Side-chain preferences of a nanobody modelled against Hfq

The surface covered by the binder was a mostly helical patch, bordered by loops, in which nonpolar side chains lay among charged ones. It belonged to a bacterial protein annotated as the RNA-binding protein Hfq, and the binder was a nanobody (VHH).

Target sequence: MDEEKKIVILMTSGPRTPWRCASPFYIAALMAANDAEVEVFFNMDGTNLIRKGIAEKICPTGEGNCFPQNGQKPKTVYDFMRDAKLAGVRFYSCRQAVDSLGLSEEELIPELDGVVPASEFAIRAMEADKLIVF

Starting nanobody sequence: QVQLQESGGGLVQAGGSLRLSCAASGYISSIFATGWYRQAPGKEREFVAAIGHHRYAMYADSVKGRFTISRDNAKNTVYLQMNSLKPEDTAVYYCAAMYTLLLAQWAYWGQGTQVTVSS

Modelled complex:
Amino acid sequence: MDEEKKIVILMTSGPRTPWRCASPFYIAALMAANDAEVEVFFNMDGTNLIRKGIAEKICPTGEGNCFPQNGQKPKTVYDFMRDAKLAGVRFYSCRQAVDSLGLSEEELIPELDGVVPASEFAIRAMEADKLIVF
Amino acid sequence: QVQLQESGGGLVQAGGSLRLSCAASGYISSIFATGWYRQAPGKEREFVAAIGHHRYAMYADSVKGRFTISRDNAKNTVYLQMNSLKPEDTAVYYCAAMYTLLLAQWAYWGQGTQVTVSS
């Protein structure tokens, strides 16, 4: 029997709680690297993570220290998000949240696969094998 | 224990093309992403392109539309096709690989290959 998993992550945490922002993408990337179909839906404060220039300024520990990497600059939340994309994770944002913030397409990170209504998220969440909220 | 070997660098006139290769050997089953960075003299190493699961590709804005990254799984080789080269593309190009269990780290790096674009 095929045990392929569909995982939906509702990402509600953002710059106001920086210590909550890296692990969701780290875990998403690990699940996707192990052949799970993983989608992240950004909403609430999490919507700020898909604005250009925001996630790259966030240290995952919430302090001045980020994760070290082979003599490179300390990793940011954006680096974790990009790693998740490379692992096959899909990114979606809530249309109402994007519109409420007045964001144009040019202000959104290129890693975003789409902006969708909450109704589409609800359907995907009901069809998922696992729903995880951060 | 992954080794990365770059090849394909050289001298080319502006507007020309080169294809870089990055051959991987060792315990390569744990690599989920391979990328290219470049470093010009006196500058910090900068991201160029990467390819991951499902052939998802990322590019720096400065090379988008001119460079294409691809992977040949049978040869364990990642290619960077560089078209419409400009003098500002002159740099040492490094291949790097991201390891699944150490996610978020470019854990393996090649020795680099020189690309020089003359005007």

Residues were numbered sequentially along each chain, not by an antibody scheme. On the target, helices contributed Y26, A29, L30, A32, A33, R82, D83, K85, L86 and A87 to the site, and loops contributed D35, A36, K75, G88, P110 and E111. All structures and binding effects described here came from computation rather than experiment. Each variant was built on the best design so far, called the reference, and ranked against it. The starting nanobody served as the first reference.

The first variant carried M58W in the binder's CDR2. The starting design could not be placed reliably on the target, so the methionine had no assignable contacts. With this swap the nanobody was predicted to be a poorer binder than the reference, and the methionine stayed. The variant's placement was also uncertain. Tryptophan is bulkier and more rigid than methionine, but no contacts were available to explain the result.

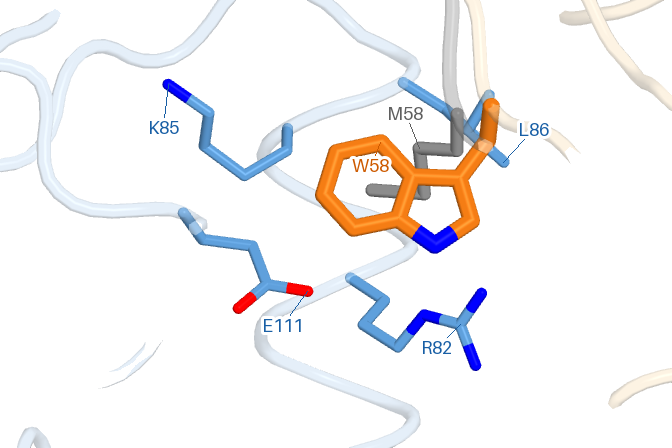
The M58W swap near target R82, K85, L86 and E111, with the old side chain in gray, the new one in orange and target residues in blue. Throughout, dashed lines are the polar contacts of just the one model drawn; the text follows the consensus of the predictions, so the two can differ.

The swap G52A added a methyl group to a CDR2 glycine whose partners were likewise unknown. Checked computationally, it looked like a downgrade and was set aside. No dependable pose emerged. Glycine fits tight spaces and adopts backbone angles that other residues resist, and losing either property could have been costly.

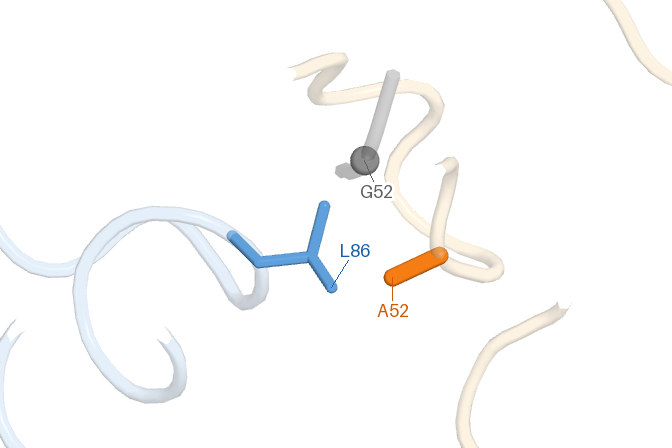
The binder's G52A swap, shown with target L86.

Also in CDR2, A50G removed the methyl group from an alanine with no established contacts. Predicted binding was weakened relative to the reference, so the alanine remained. This complex was also too uncertain to interpret, although a glycine might have left a small cavity or loosened the backbone.

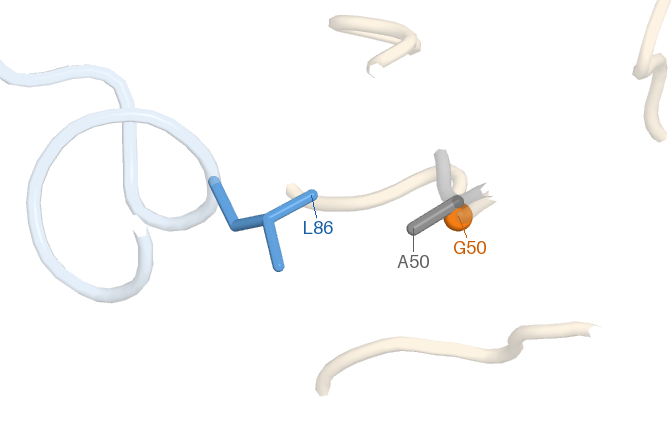
The binder's A50G swap, shown with target L86.

In CDR3, T100I replaced a threonine whose position against the target was undefined. Modelled binding rose, and the variant became the reference. The nanobody now had a credible pose, with I100 resting against target A33. Isoleucine keeps the branched shape of threonine but exchanges its hydroxyl for hydrocarbon, which probably suited this nonpolar stretch of helix.

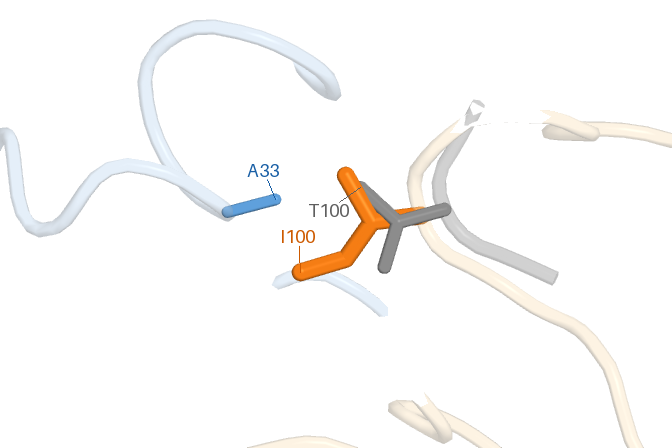
The binder's T100I swap, shown with target A33.

The next variant combined G52I and M58F in CDR2. In the reference, G52 only grazed target L86, while M58 lay against target R82 and L86. Given both swaps, binding was expected to be greatly diminished, and neither was kept. The variant could no longer be positioned with confidence. Added bulk around L86 was a plausible cause, but the damage could not be assigned to either swap alone.

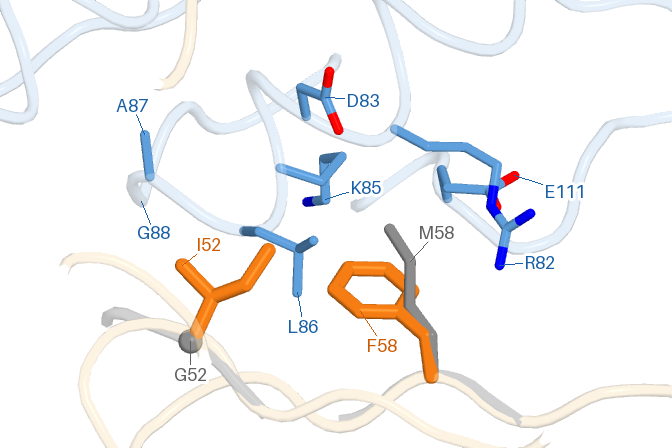
The M58F and G52I swaps laid onto the earlier design's pose, with target R82, D83, K85, L86, A87, G88 and E111.

Another CDR2 pair, A50L and G52L, replaced an alanine that sat against target L86 and the glycine that brushed the same residue. The prediction was for a far poorer binder than the reference, and the pair was discarded. No reliable pose remained. Leucines often pack well together, but here there may have been no room for them around the target's own leucine. Their separate effects were unresolved in this variant.

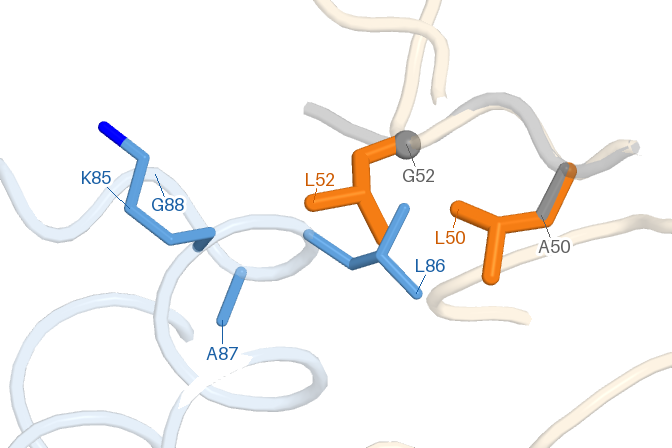
The A50L and G52L swaps laid onto the earlier design's pose, with target K85, L86, A87 and G88.

The swap A33L enlarged the binder's own A33, a CDR1 residue in contact with target L86. In silico it looked like a severe downgrade, and the reference stood. The variant had no trustworthy placement from which to read new contacts. The likely interpretation was that alanine let L86 approach closely, whereas a longer side chain occupied the space it needed.

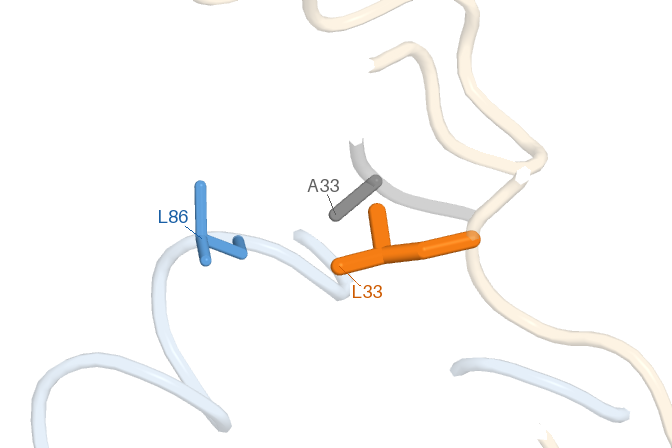
The binder's A33L swap, shown with target L86.

In CDR3, M98K altered a methionine that lay against target D83. Computed binding was improved relative to the reference, and the swap was carried forward with T100I. The lysine preserved the packing against D83 and added a salt bridge to it, while binder Q105 came into contact with target K75. Lysine resembles methionine in being long and flexible, so it probably filled the same space while giving the aspartate an opposite charge.

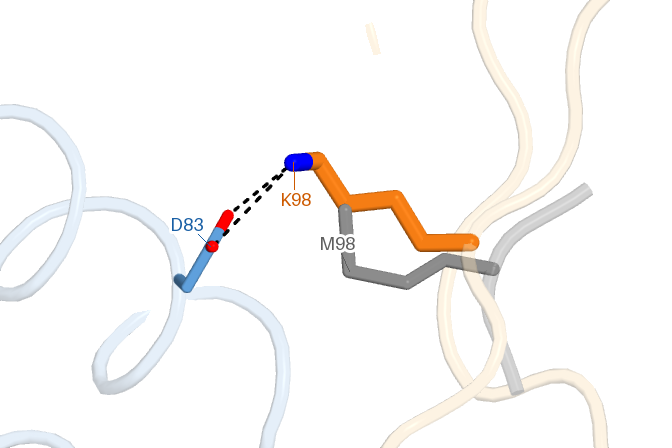
The binder's M98K swap, shown with target D83.

The swap H54K changed a CDR2 histidine that made only glancing contact with target G88. Binding rose according to the model, and this variant took over as the reference. K54 donated a hydrogen bond to the backbone of target A32, although a backbone-to-backbone hydrogen bond between binder H53 and target L86 disappeared. The reach of lysine and its terminal amine appeared to suit a carbonyl near the end of a target helix well enough to outweigh that loss.

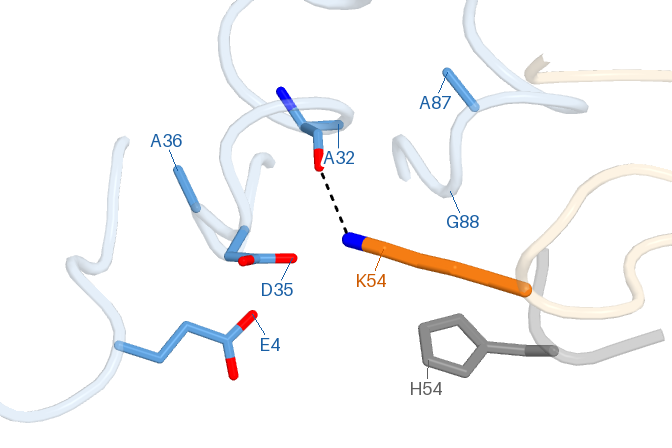
The binder's H54K swap, shown with target E4, A32, D35, A36, A87 and G88.

At the same position, K54M replaced the lysine bonded to the backbone of target A32 with an uncharged side chain of similar shape. The model expected sharply diminished binding, and the lysine was retained. Methionine found no lasting contact with the target, and the return of the bond between binder H53 and target L86 did not compensate. This suggested that length alone was insufficient and that the charged, hydrogen-bonding tip mattered.

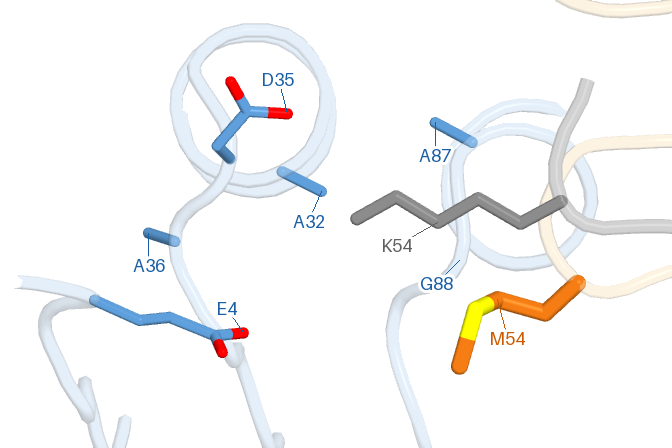
The binder's K54M swap, shown with target E4, A32, D35, A36, A87 and G88.

Two CDR3 swaps, Y99D and L103Y, were made together. Y99 had no persistent partner on the target, whereas L103 lay against target Y26, F80 and D83. The variant was predicted to be a better binder than the reference, and both swaps were adopted. D99 remained without a steady contact. Y103 gave up F80 and D83 but still packed against Y26, and its backbone formed a hydrogen bond to target K75. Binder I100 also gained contact with Y26. The loop may have settled more favorably around that target tyrosine, but an indirect effect of D99 was possible, so neither swap could be credited alone.

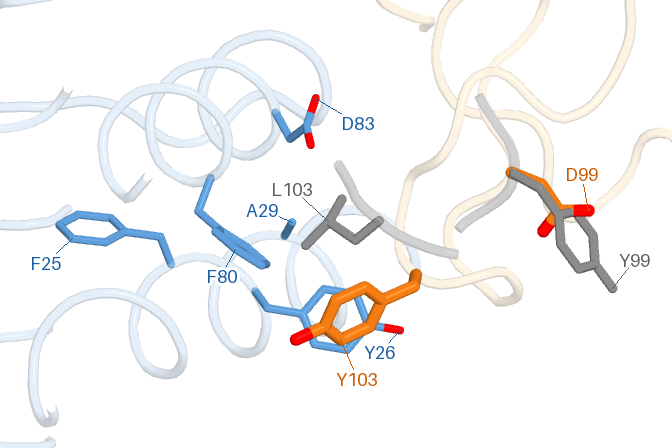
The binder's L103Y and Y99D swaps, shown with target F25, Y26, A29, F80 and D83.

The swap M58E placed a negative charge where the binder's methionine touched target R82 and L86. Evaluated computationally, it looked like a large downgrade and was rejected. E58 stayed against R82 and formed a salt bridge with it, but lost L86 and sat near the like charge of target E111. Elsewhere, binder K54 lost its hydrogen bonds to the backbone of target A32 and A36 and its contact with G88. Binder H53 regained its backbone bond to L86 and touched target A87. The salt bridge apparently could not offset the lost packing, the repulsion and the rearranged CDR2 contacts.

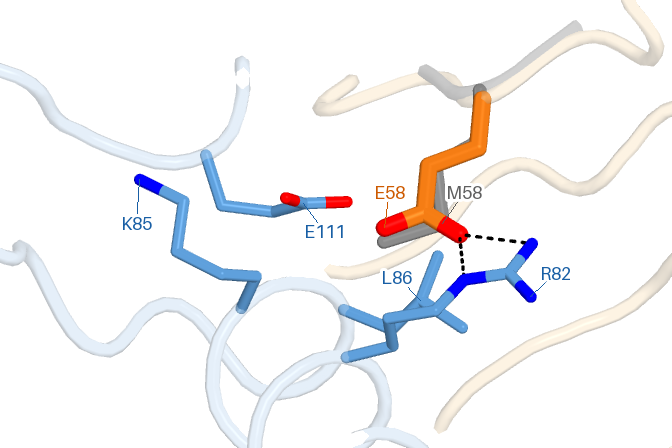
The binder's M58E swap, shown with target R82, K85, L86 and E111.

With M58Q, the same methionine beside target R82 and L86 gave way to a neutral amide. Predicted binding was greatly weakened relative to the reference, which stayed in place. Q58 touched both target residues and hydrogen-bonded to R82, including its backbone, so its own contacts did not explain the decline. However, binder K54 lost the same contacts as in the glutamate variant, and H53 gained the same ones. Charge repulsion therefore seemed an incomplete explanation for this position, and a polar residue at 58 may have shifted CDR2 at the expense of K54.

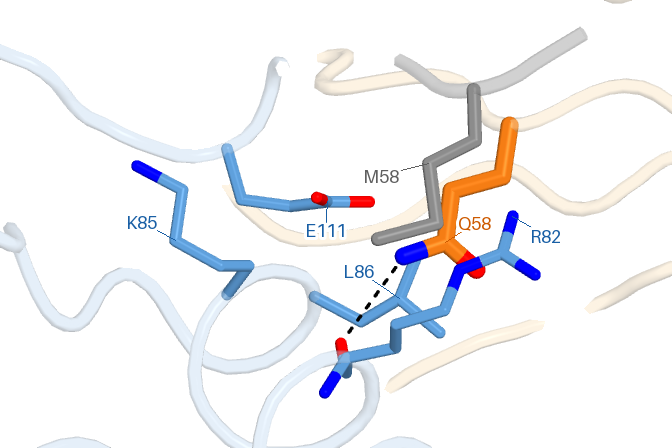
The binder's M58Q swap, shown with target R82, K85, L86 and E111.

The swap G52L was then made by itself, at the binder glycine that lightly touched target L86. Modelled binding dropped steeply, and the glycine was kept. The complex lost its defined pose, showing that this leucine could be disruptive without A50L. Together with the alanine and isoleucine variants, the result suggested that position 52 either lacked room for a side chain or required the backbone freedom of glycine.

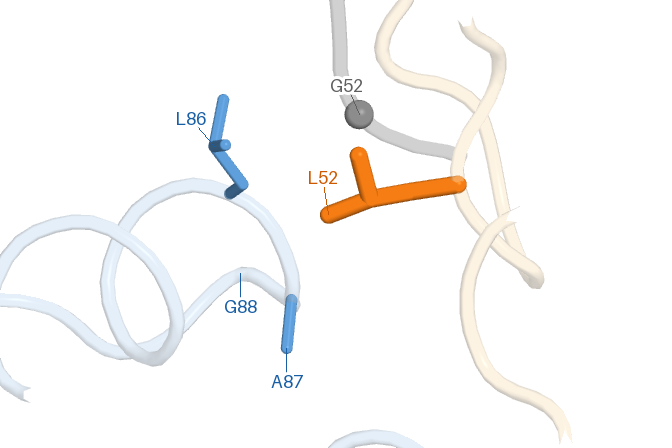
The binder's G52L swap, shown with target L86, A87 and G88.

A further variant joined F32N in CDR1 with Y103F in CDR3. Binder F32 lay across target D83, L86 and A87, while Y103 touched target Y26 and bonded through its backbone to target K75. Given this pair, binding was expected to be diminished, and the reference was unchanged. F103 preserved the contacts of the tyrosine, but N32 only skimmed the residues that phenylalanine had covered, and binder K98 lost its packing against D83. The contacts pointed to the missing ring at position 32 as the likelier cause, although the swaps were not tested separately.

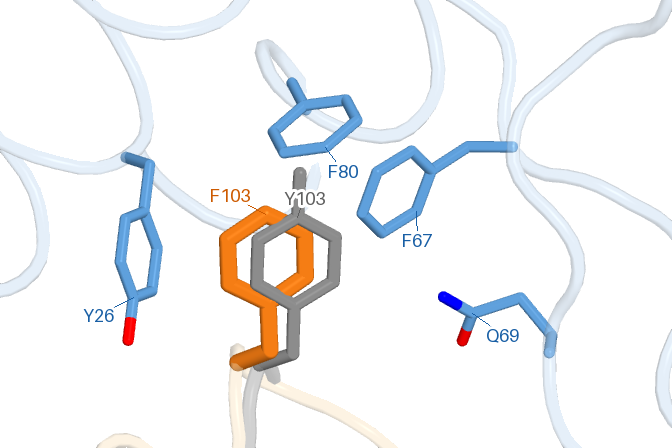
The binder's Y103F swap, shown with target Y26, F67, Q69 and F80.

The best design of the series carried H54K, M98K, Y99D, T100I and L103Y. It ranked far above the starting nanobody in predicted binding, and its interface was modelled with moderate confidence.

Final nanobody sequence: QVQLQESGGGLVQAGGSLRLSCAASGYISSIFATGWYRQAPGKEREFVAAIGHKRYAMYADSVKGRFTISRDNAKNTVYLQMNSLKPEDTAVYYCAAKDILLYAQWAYWGQGTQVTVSS

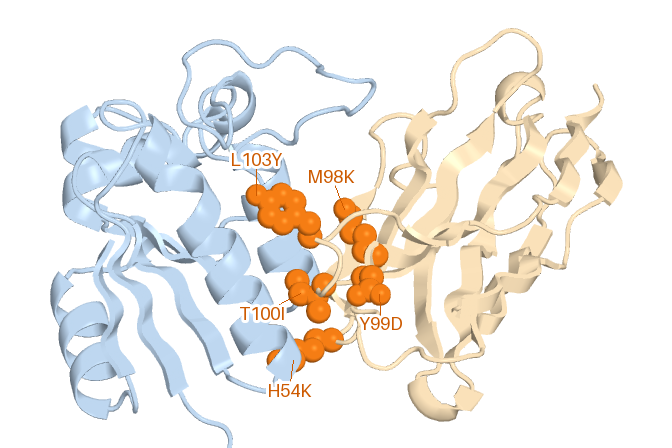
The whole final complex, with the target in pale blue, the binder in pale orange and the side chains that differ from the start as orange spheres.

Overall, the predictions favored a close, nonpolar fit around target L86. On the binder, this meant alanine at 33 and 50, glycine at 52, probably an aromatic ring at 32, and a flexible methionine at 58 spanning target R82 and L86, with Y56 against the neighboring K85. They also favored a second nonpolar contact, in which binder I100 covered target Y26, A29, L30 and A33 and bonded to Y26 through its backbone. An aromatic residue at 103, favored in combination with D99, lay against the same tyrosine. Lysine was preferred at binder position 98, where it paired with target D83, and at 54, where it reached the backbone of target A32 and A36.

The predictions argued against enlarging binder positions 33 or 52, removing the methyl group at 50, or exchanging the lysine at 54 for a nonpolar residue. Extra bulk at 50 was also suspect, though it was tested only in a pair. At 58, neither aromatic nor polar replacements were favored, even when they offered a new salt bridge or hydrogen bond.